# Editing a nanobody against ribosomal protein uL18

The target is bacterial uL18, a protein of the large ribosomal subunit, and the binder is a 124-residue nanobody. All structures and outcomes here are computed, with each design judged at its predicted interface; nothing is measured.

Target: MATARDRKRKKIRAKISGTSTRPRLSVFKSNTAIYAQLIDDEKASTLVSASGSDAGKVGQEIAKKAIAKKINKIVFDRGGYIYTGKILALAEGARKAGLKF

Starting nanobody: QVQLVESGGGLVQTGDSLRLSCAASGRTSSIKAMGWFRQAPGKERELVAAIGRSGRSTYYADFAKGRFTISRDNAKNMLYLRMSSLKPEDTAVYYCAADTGEDDDPTLTPYDYWGQGTQVTVSS

A model of the two together, with the target as the first chain:
Amino acid sequence: MATARDRKRKKIRAKISGTSTRPRLSVFKSNTAIYAQLIDDEKASTLVSASGSDAGKVGQEIAKKAIAKKINKIVFDRGGYIYTGKILALAEGARKAGLKF
Amino acid sequence: QVQLVESGGGLVQTGDSLRLSCAASGRTSSIKAMGWFRQAPGKERELVAAIGRSGRSTYYADFAKGRFTISRDNAKNMLYLRMSSLKPEDTAVYYCAADTGEDDDPTLTPYDYWGQGTQVTVSS
């Protein structure tokens, strides 16, 4: 049976997609860590990724990796999570390090 | 293109009520969802309440349900948070936020404009 997050995630994915010039920042939160990936949905490939326990630092790390690949605009995919807490911290960390969304 | 200024914070006692206000200026016609966030020292910023452009779609965090009411006045470009039955745990800096993206769902978008915050301190 699908969870509330699973239903929200499907709804979000129906509305957004990443490209090579504006990839999708995908976020997943586990009990111990937060994970981020920049995805080109046209090529079905992960361009860069980062993970760790400090969401703000993960956001900064994924942004630095993206900029090193000349990517500064992305579409944010919060994975069906409400924009609060660690999800917010990751997104703001990425913005502070130079990603635009 | 959008500026947000909070007011109405202060020192109050447990059980008191307080109303926060947020004045929006600039390209206010582009604003969709608005929300109140809070951040206590050493904690992550968390969503308190959010409201869609029309005022019909609202969201409240569990700790806010039954105690806080979000509302907006689009003619005056104002966002409000009425807080009642305040507790020491509500002590935080409260931030006004606005989204100018395509989606009017107040929980689905990363807010792109923020105020500087107003301090609320609740003593016993």
């Amino acid at each position: 049976m699908a969870t509330a997050r699973d239903r929200k995630r499907k709804k979000i994915r129906a509305k957004i997609s990443g490209t090579s010039t504006r990839p999708r920042l995908s976020v997943f939160k586990s009990n111990t860590a937060i994970y981020a990936q920049l995805i080109d949905d046209e090529k079905a490939s992960t361009l860069v990724s980062a993970s760790g326990s400090d969401a703000g630092k993960v956001g900064q790390e994924i942004a630095k990796k993206a900029i090193a690949k000349k990517i500064n605009k992305i579409v944010f995919d919060r994975g069906g999570y409400i924009y609060t807490g660690k999800i917010l911290a990751l997104a703001e960390g990425a913005r502070k390090a130079g990603l635009k969304f | 293109q959008v500026q947000l200024v909070e007011s109405g914070g202060g020192l109050v006692q447990t059980g008191d009520s307080l109303r926060l206000s947020c004045a929006a200026s600039g390209r206010t016609s582009s604003i969709k969802a608005m929300g109140w966030f809070r951040q206590a020292p050493g904690k992550e910023r968390e969503l308190v309440a959010a409201i869609g452009r029309s005022g019909r779609s609202t969201y409240y965090a569990d700790f806010a349900k039954g105690r806080f009411t979000i509302s907006r006045d689009n003619a005056k470009n104002m966002l409000y948070l009425r807080m009642s039955s305040l507790k020491p745990e509500d002590t935080a800096v409260y931030y006004c936020a606005a989204d100018t993206g395509e989606d009017d769902d107040p929980t689905l978008t990363p807010y792109d404009y923020w105020g500087q915050g107003t301090q609320v301190t609740v003593s016993s």

Numbering runs sequentially along each chain, not by an antibody scheme.

The starting design sits on the target through its framework and CDR3 loop. Framework residues Phe37, Glu44, Arg45, Leu47 and Trp114 meet the target stretch from Tyr83 to Leu88, and Tyr59 in CDR2 rests on target Ile82. CDR3 spans a nonpolar patch, including target Phe76 and Phe101, and the positively charged residues around it.

## Trial 1: Asp103Gln/Leu108Val

In CDR3, Asp103 forms a salt bridge with target Lys15, while Leu108 packs against target Ile12 and Arg78 and makes a backbone hydrogen bond to Arg78. The pair comes out behind in the prediction, with no reliable pose. Either the lost charge or valine's branching near the backbone could be responsible.

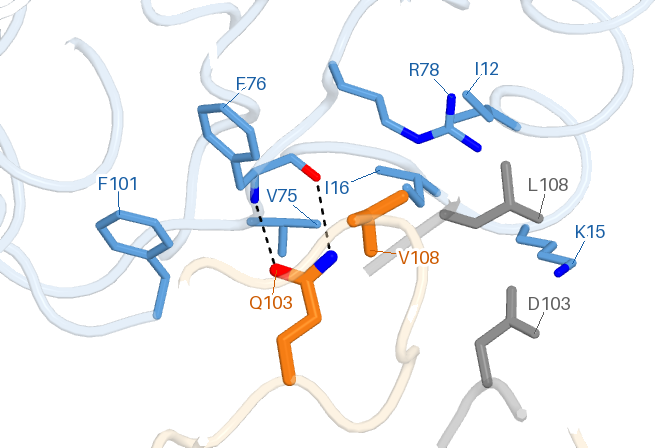
Asp103Gln/Leu108Val near target Ile12, Lys15 and Arg78, with old side chains gray, new ones orange and target residues blue. In every panel, a dashed line is a polar contact in that particular model; the discussion ignores those that don't recur across predictions.

## Trial 2: Thr109Phe/Tyr111Phe

Thr109 only grazes target Arg78 and Tyr83, and Tyr111 has a backbone hydrogen bond to target Arg95. The calculation strongly disfavors the variant and finds no dependable placement. The new ring at 109 may crowd the loop, or the tyrosine hydroxyl may be missed.

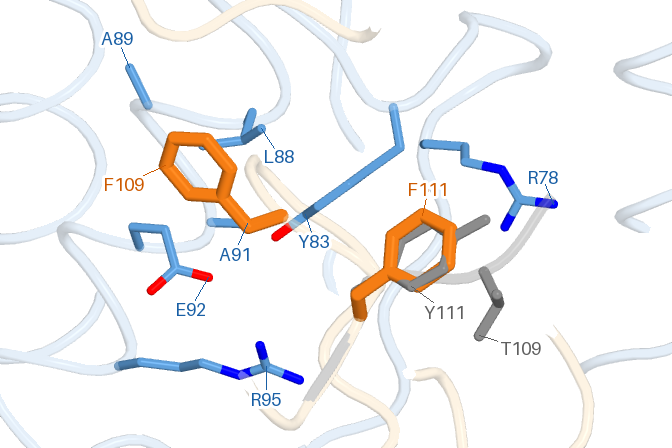
Thr109Phe/Tyr111Phe laid onto the earlier pose, near target Arg78, Tyr83 and Arg95.

## Trial 3: Thr107Tyr

Thr107 in CDR3 rests against target Ile82. Tyrosine comes out behind in the prediction, and its pose is uncertain. An aromatic ring may be too large for this spot.

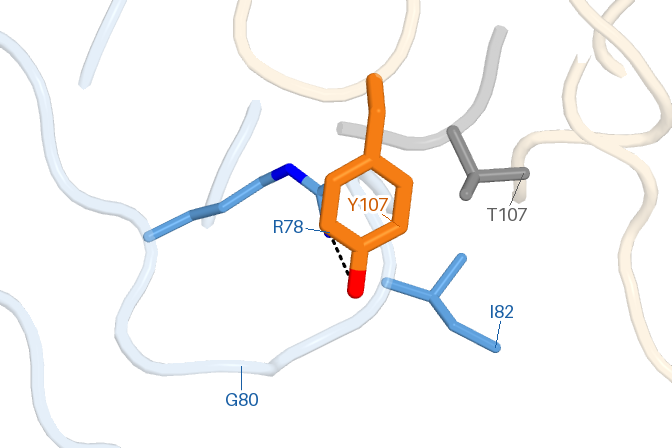
Thr107Tyr beside target Arg78, Gly80 and Ile82.

## Trial 4: Leu108Glu/Thr109Glu

Leu108 lies on target Ile12 and Arg78, with Thr109 brushing Arg78 and Tyr83. The double glutamate falls far behind in the prediction and has no settled pose. Although the target is rich in positive charge, these acids may sit too close to its nonpolar patch, where shedding water is costly.

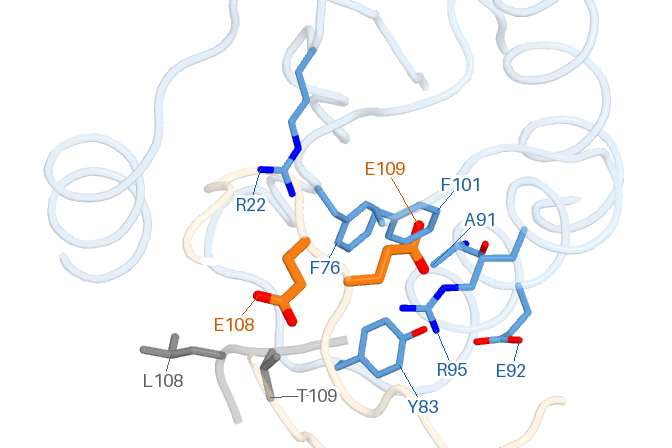
Leu108Glu/Thr109Glu laid onto the earlier pose, near target Phe76, Tyr83 and Phe101.

## Trial 5: Thr109Tyr/Asp112Trp

Both CDR3 residues make only light contact, Thr109 with target Arg78 and Tyr83, and Asp112 with target Arg95. The edits are disfavored by the calculation, leaving the placement unresolved. Added bulk or the loss of an acid near Arg95 could explain this.

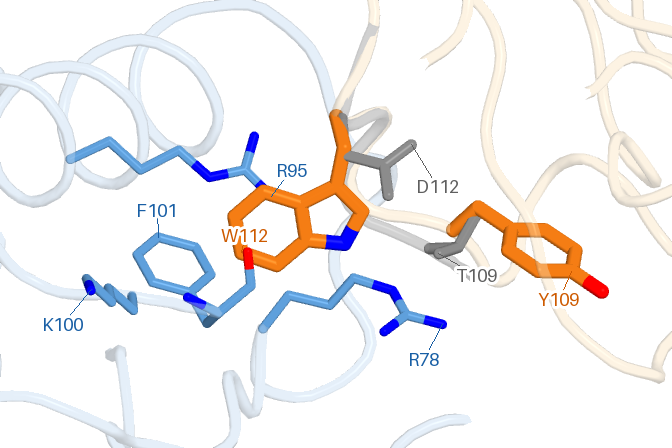
Thr109Tyr/Asp112Trp laid onto the earlier pose, near target Arg78, Arg95 and Phe101.

## Trial 6: Leu108Gly

This edit removes the side chain that packs on target Ile12 and Arg78. It comes out far ahead in the prediction and becomes the current lead.

Gly108 keeps the backbone hydrogen bond to Arg78, and binder Asp105 gains a salt bridge with that arginine, while binder Glu44 loses its hydrogen bond to the backbone of target Lys86. Glycine's flexibility may let the loop settle with an acid facing Arg78.

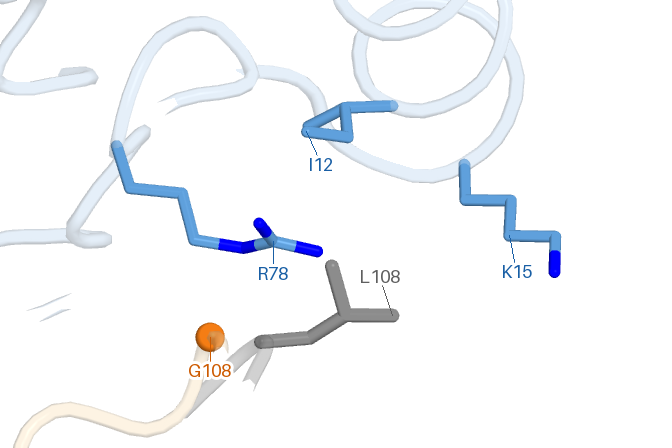
Leu108Gly near target Ile12, Lys15 and Arg78.

## Trial 7: Thr107Asn/Asp112Glu

In the current lead, Thr107 packs on target Ile82 and shares a backbone-to-backbone hydrogen bond with target Tyr83. Asp112 hardly reaches target Arg95. The calculation favors the pair, which is carried forward alongside Gly108.

Asn107 preserves the threonine's contacts, and Glu112 now lies against Arg95. Glutamate's extra carbon plausibly supplies the reach, though neither edit is tried alone.

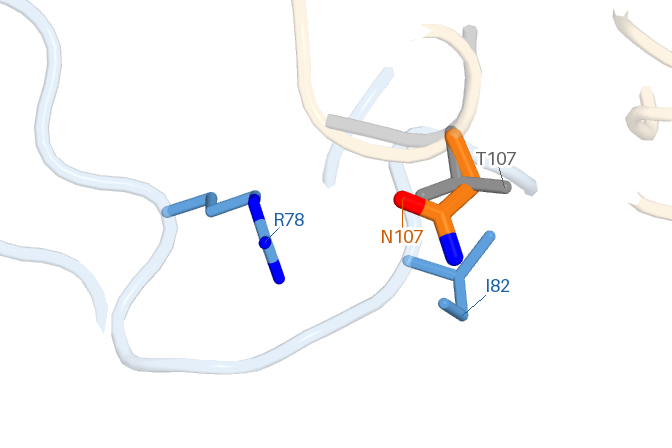
Thr107Asn, one of the two edits, beside target Arg78 and Ile82.

## Trial 8: Pro110Phe/Glu112Arg

Pro110 sits on target Phe76, Tyr83 and Phe101, with a backbone hydrogen bond to target Arg95, the residue Glu112 leans on. The variant comes out far behind in the prediction.

The binder adopts a different pose. Phe110 keeps the proline's contacts and adds packing on target Leu88, Ala91 and Arg95, while Arg112 forms a salt bridge with target Glu92. These gains may not make up for losing the loop shape that proline imposes, or for reversing the charge at 112.

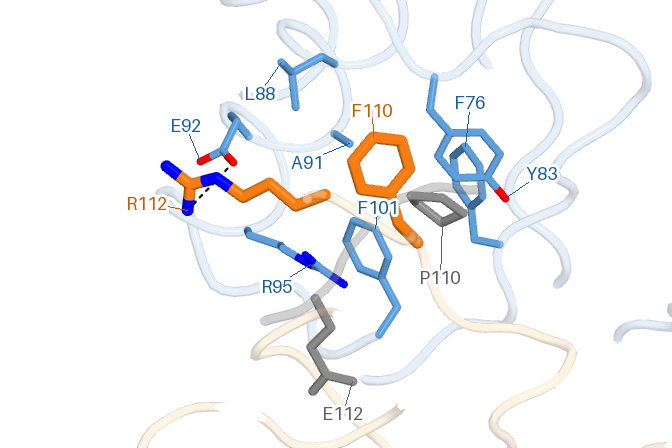
Pro110Phe/Glu112Arg among target Phe76, Tyr83, Leu88, Glu92, Arg95 and Phe101.

## Trial 9: Gly108Ile

Gly108 now just brushes target Arg78 and Tyr83. Isoleucine is strongly disfavored by the calculation and yields no trustworthy pose. Like valine, it branches next to the backbone, which may restrict the bend CDR3 needs here.

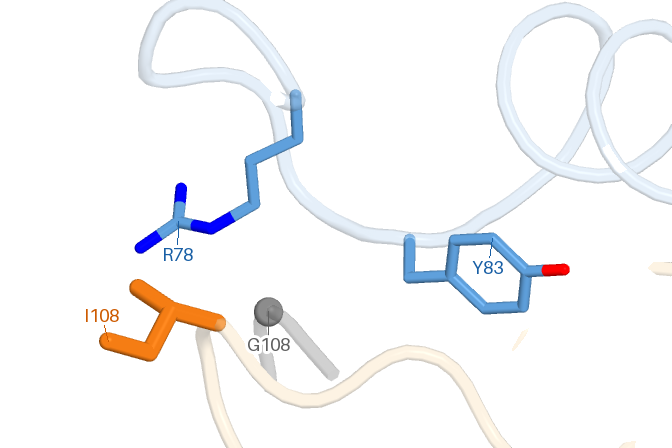
Gly108Ile laid onto the earlier pose, beside target Arg78 and Tyr83.

## Trial 10: Thr109Phe/Tyr111Ile

Thr109 skims target Tyr83, and Tyr111 makes its backbone hydrogen bond to target Arg95. The prediction puts this pair far behind, without a clear placement. As in trial 2, a ring at 109 arrives together with the loss of tyrosine, so their effects cannot be separated.

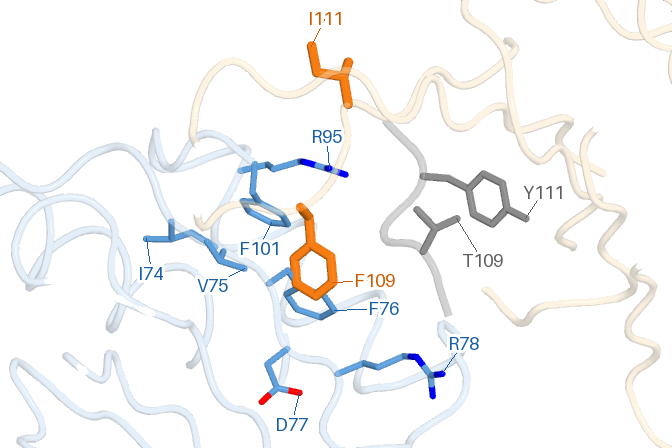
Thr109Phe/Tyr111Ile laid onto the earlier pose, near target Phe76, Arg78, Arg95 and Phe101.

## Trial 11: Tyr59Ile/Gly108Arg

Tyr59 in CDR2 packs on target Ile82, and Gly108 lies lightly against target Arg78 and Tyr83. The calculation heavily disfavors the variant, and no firm pose emerges. Arg108 would probably repel target Arg78, and isoleucine may cover Ile82 less well than a ring does.

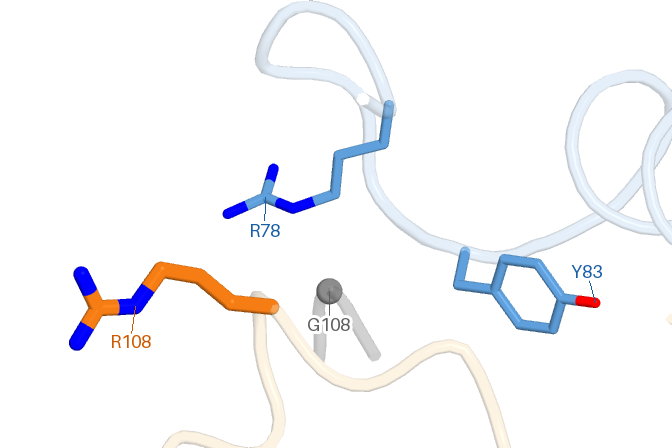
Gly108Arg, one of the two edits, laid onto the earlier pose beside target Arg78 and Tyr83.

## Trial 12: Tyr59Phe/Asn107Ile

Both binder residues rest on target Ile82, and Asn107 also bonds backbone to backbone with target Tyr83. The variant comes out about level in the prediction, so the current lead stays.

Phe59 and Ile107 retain those contacts. This suggests that the hydroxyl at 59 is dispensable and that 107 accepts polar or nonpolar side chains of moderate size.

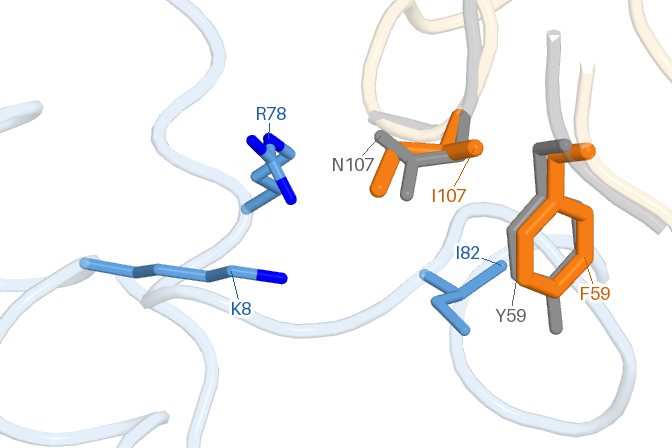
Tyr59Phe/Asn107Ile near target Lys8, Arg78 and Ile82.

## Trial 13: Asp105Gly/Glu112Tyr

Asp105 holds the salt bridge with target Arg78, and Glu112 packs on target Arg95. Replacing both lands far behind in the prediction.

The pose changes, and neither new residue keeps steady contact with the target. The acids probably help position CDR3 between the arginines, though their separate contributions are unknown.

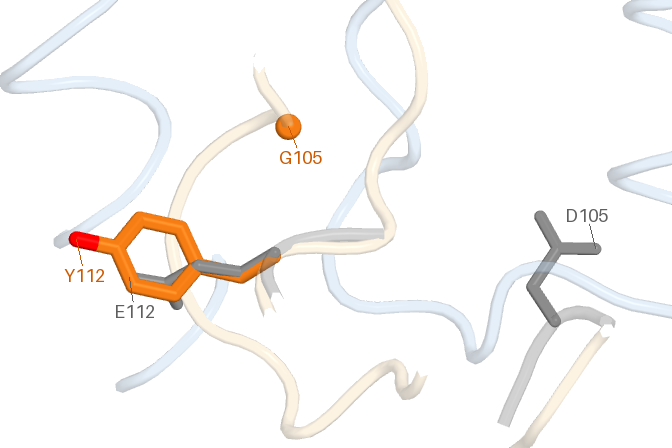
Asp105Gly/Glu112Tyr with the old binder laid onto the new pose, and no target residue close enough to draw.

## Trial 14: Pro110Ile

Pro110 nestles against target Phe76, Tyr83 and Phe101. Isoleucine alone is strongly disfavored by the calculation, with no convincing pose. Since it is also nonpolar, the position seems to need proline's compact ring and constrained backbone, a reading consistent with trial 8.

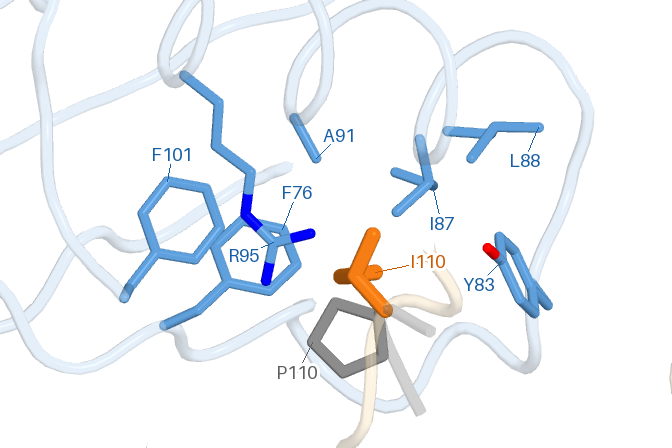
Pro110Ile among target Phe76, Tyr83, Leu88 and Phe101.

## Trial 15: Tyr111Val

Tyr111 engages target Arg95 through a backbone hydrogen bond. Valine comes out far behind in the prediction, and the placement is unreliable. That bond alone does not explain the result; the tyrosine side chain may support the loop's shape.

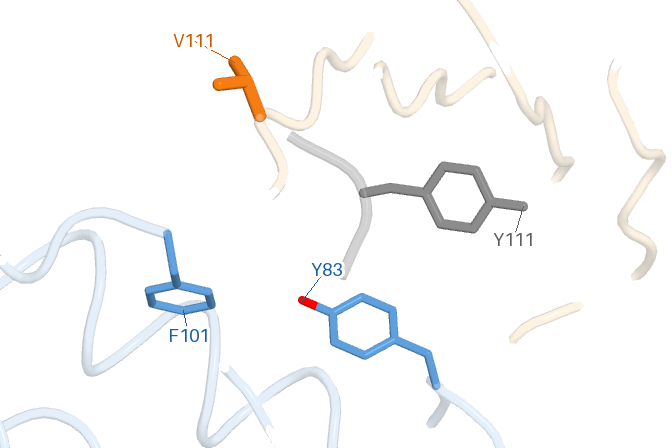
Tyr111Val laid onto the earlier pose, near target Tyr83 and Phe101.

## Trial 16: Asn107Ser/Gly108Leu

Asn107 contacts target Ile82 and the backbone of Tyr83, while Gly108 scarcely meets target Arg78 and Tyr83. The calculation favors the pair, making it the current lead, with Glu112 retained.

Ser107 keeps the asparagine's contacts. Leu108 packs on Arg78 and Ile82, rather than on Arg78 and Ile12 as it did at the start, and the salt bridge to Arg78 passes from binder Asp105 to Asp104. Removing this leucine helped in trial 6, so its value appears to depend on its neighbors. A small serine may let it settle differently.

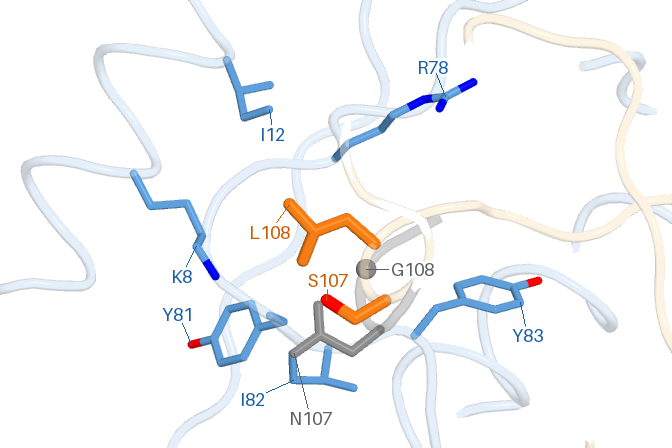
Asn107Ser/Gly108Leu near target Ile12, Arg78, Ile82 and Tyr83.

## Trial 17: Ser107Gly/Glu112Asp

Ser107 packs on target Ile82 and bonds to the backbone of Tyr83, and Glu112 rests on target Arg95. Shortening both comes out far behind in the prediction.

Gly107 keeps the backbone bond but loses the packing on Ile82, and Asp112 only grazes Arg95. Either loss could account for the drop.

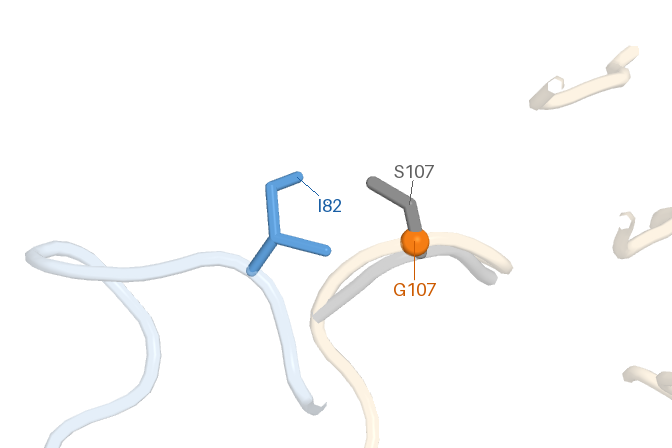
Ser107Gly, one of the two edits, beside target Ile82.

## What this target wants from a binder

The best design is that of trial 16, which comes out far ahead of the start in the prediction. Its net changes are just Thr107Ser/Asp112Glu, as position 108 has returned to leucine.

Final nanobody: QVQLVESGGGLVQTGDSLRLSCAASGRTSSIKAMGWFRQAPGKERELVAAIGRSGRSTYYADFAKGRFTISRDNAKNMLYLRMSSLKPEDTAVYYCAADTGEDDDPSLTPYEYWGQGTQVTVSS

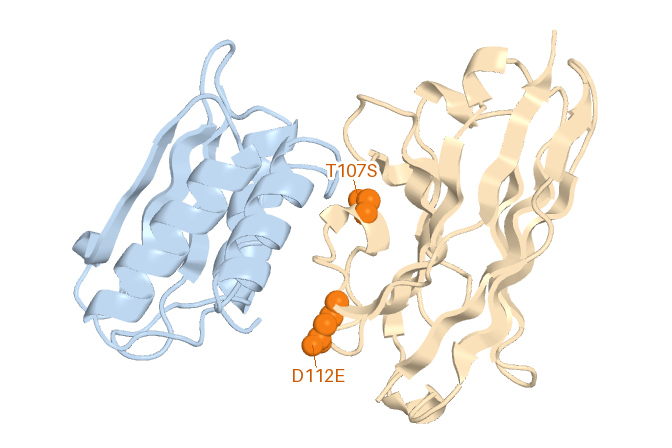
The final complex, with the target pale blue, the binder pale orange and side chains that differ from the start as orange spheres.

The modelled interface rests partly on framework residues that no trial changes. Binder Phe37, Arg45 and Trp114 cover target Leu88, Arg45 and Leu47 hydrogen-bond to target Gly85 and Thr84, and Glu44 forms a salt bridge with target Lys86.

In CDR3, the predictions favor proline at 110 against target Phe76, Tyr83 and Phe101, with tyrosine kept at 111 and threonine at 109. They favor acids by the flanking target arginines: an aspartate at 104 or 105 for Arg78, and the longer glutamate at 112 for Arg95. Target Ile82 suits an aromatic ring at binder position 59 and a modest side chain, such as serine, at 107. Position 108 takes glycine or, with suitable neighbors, leucine.

The predictions disfavor tyrosine at 107, isoleucine at 108 or 110, and valine at 111. On less direct evidence from paired edits, they also argue against glycine at 107, charge at 108, rings or an acid at 109, and removing the acids that face the arginines. Throughout, they appear to reward a well-seated CDR3 loop more than added bulk.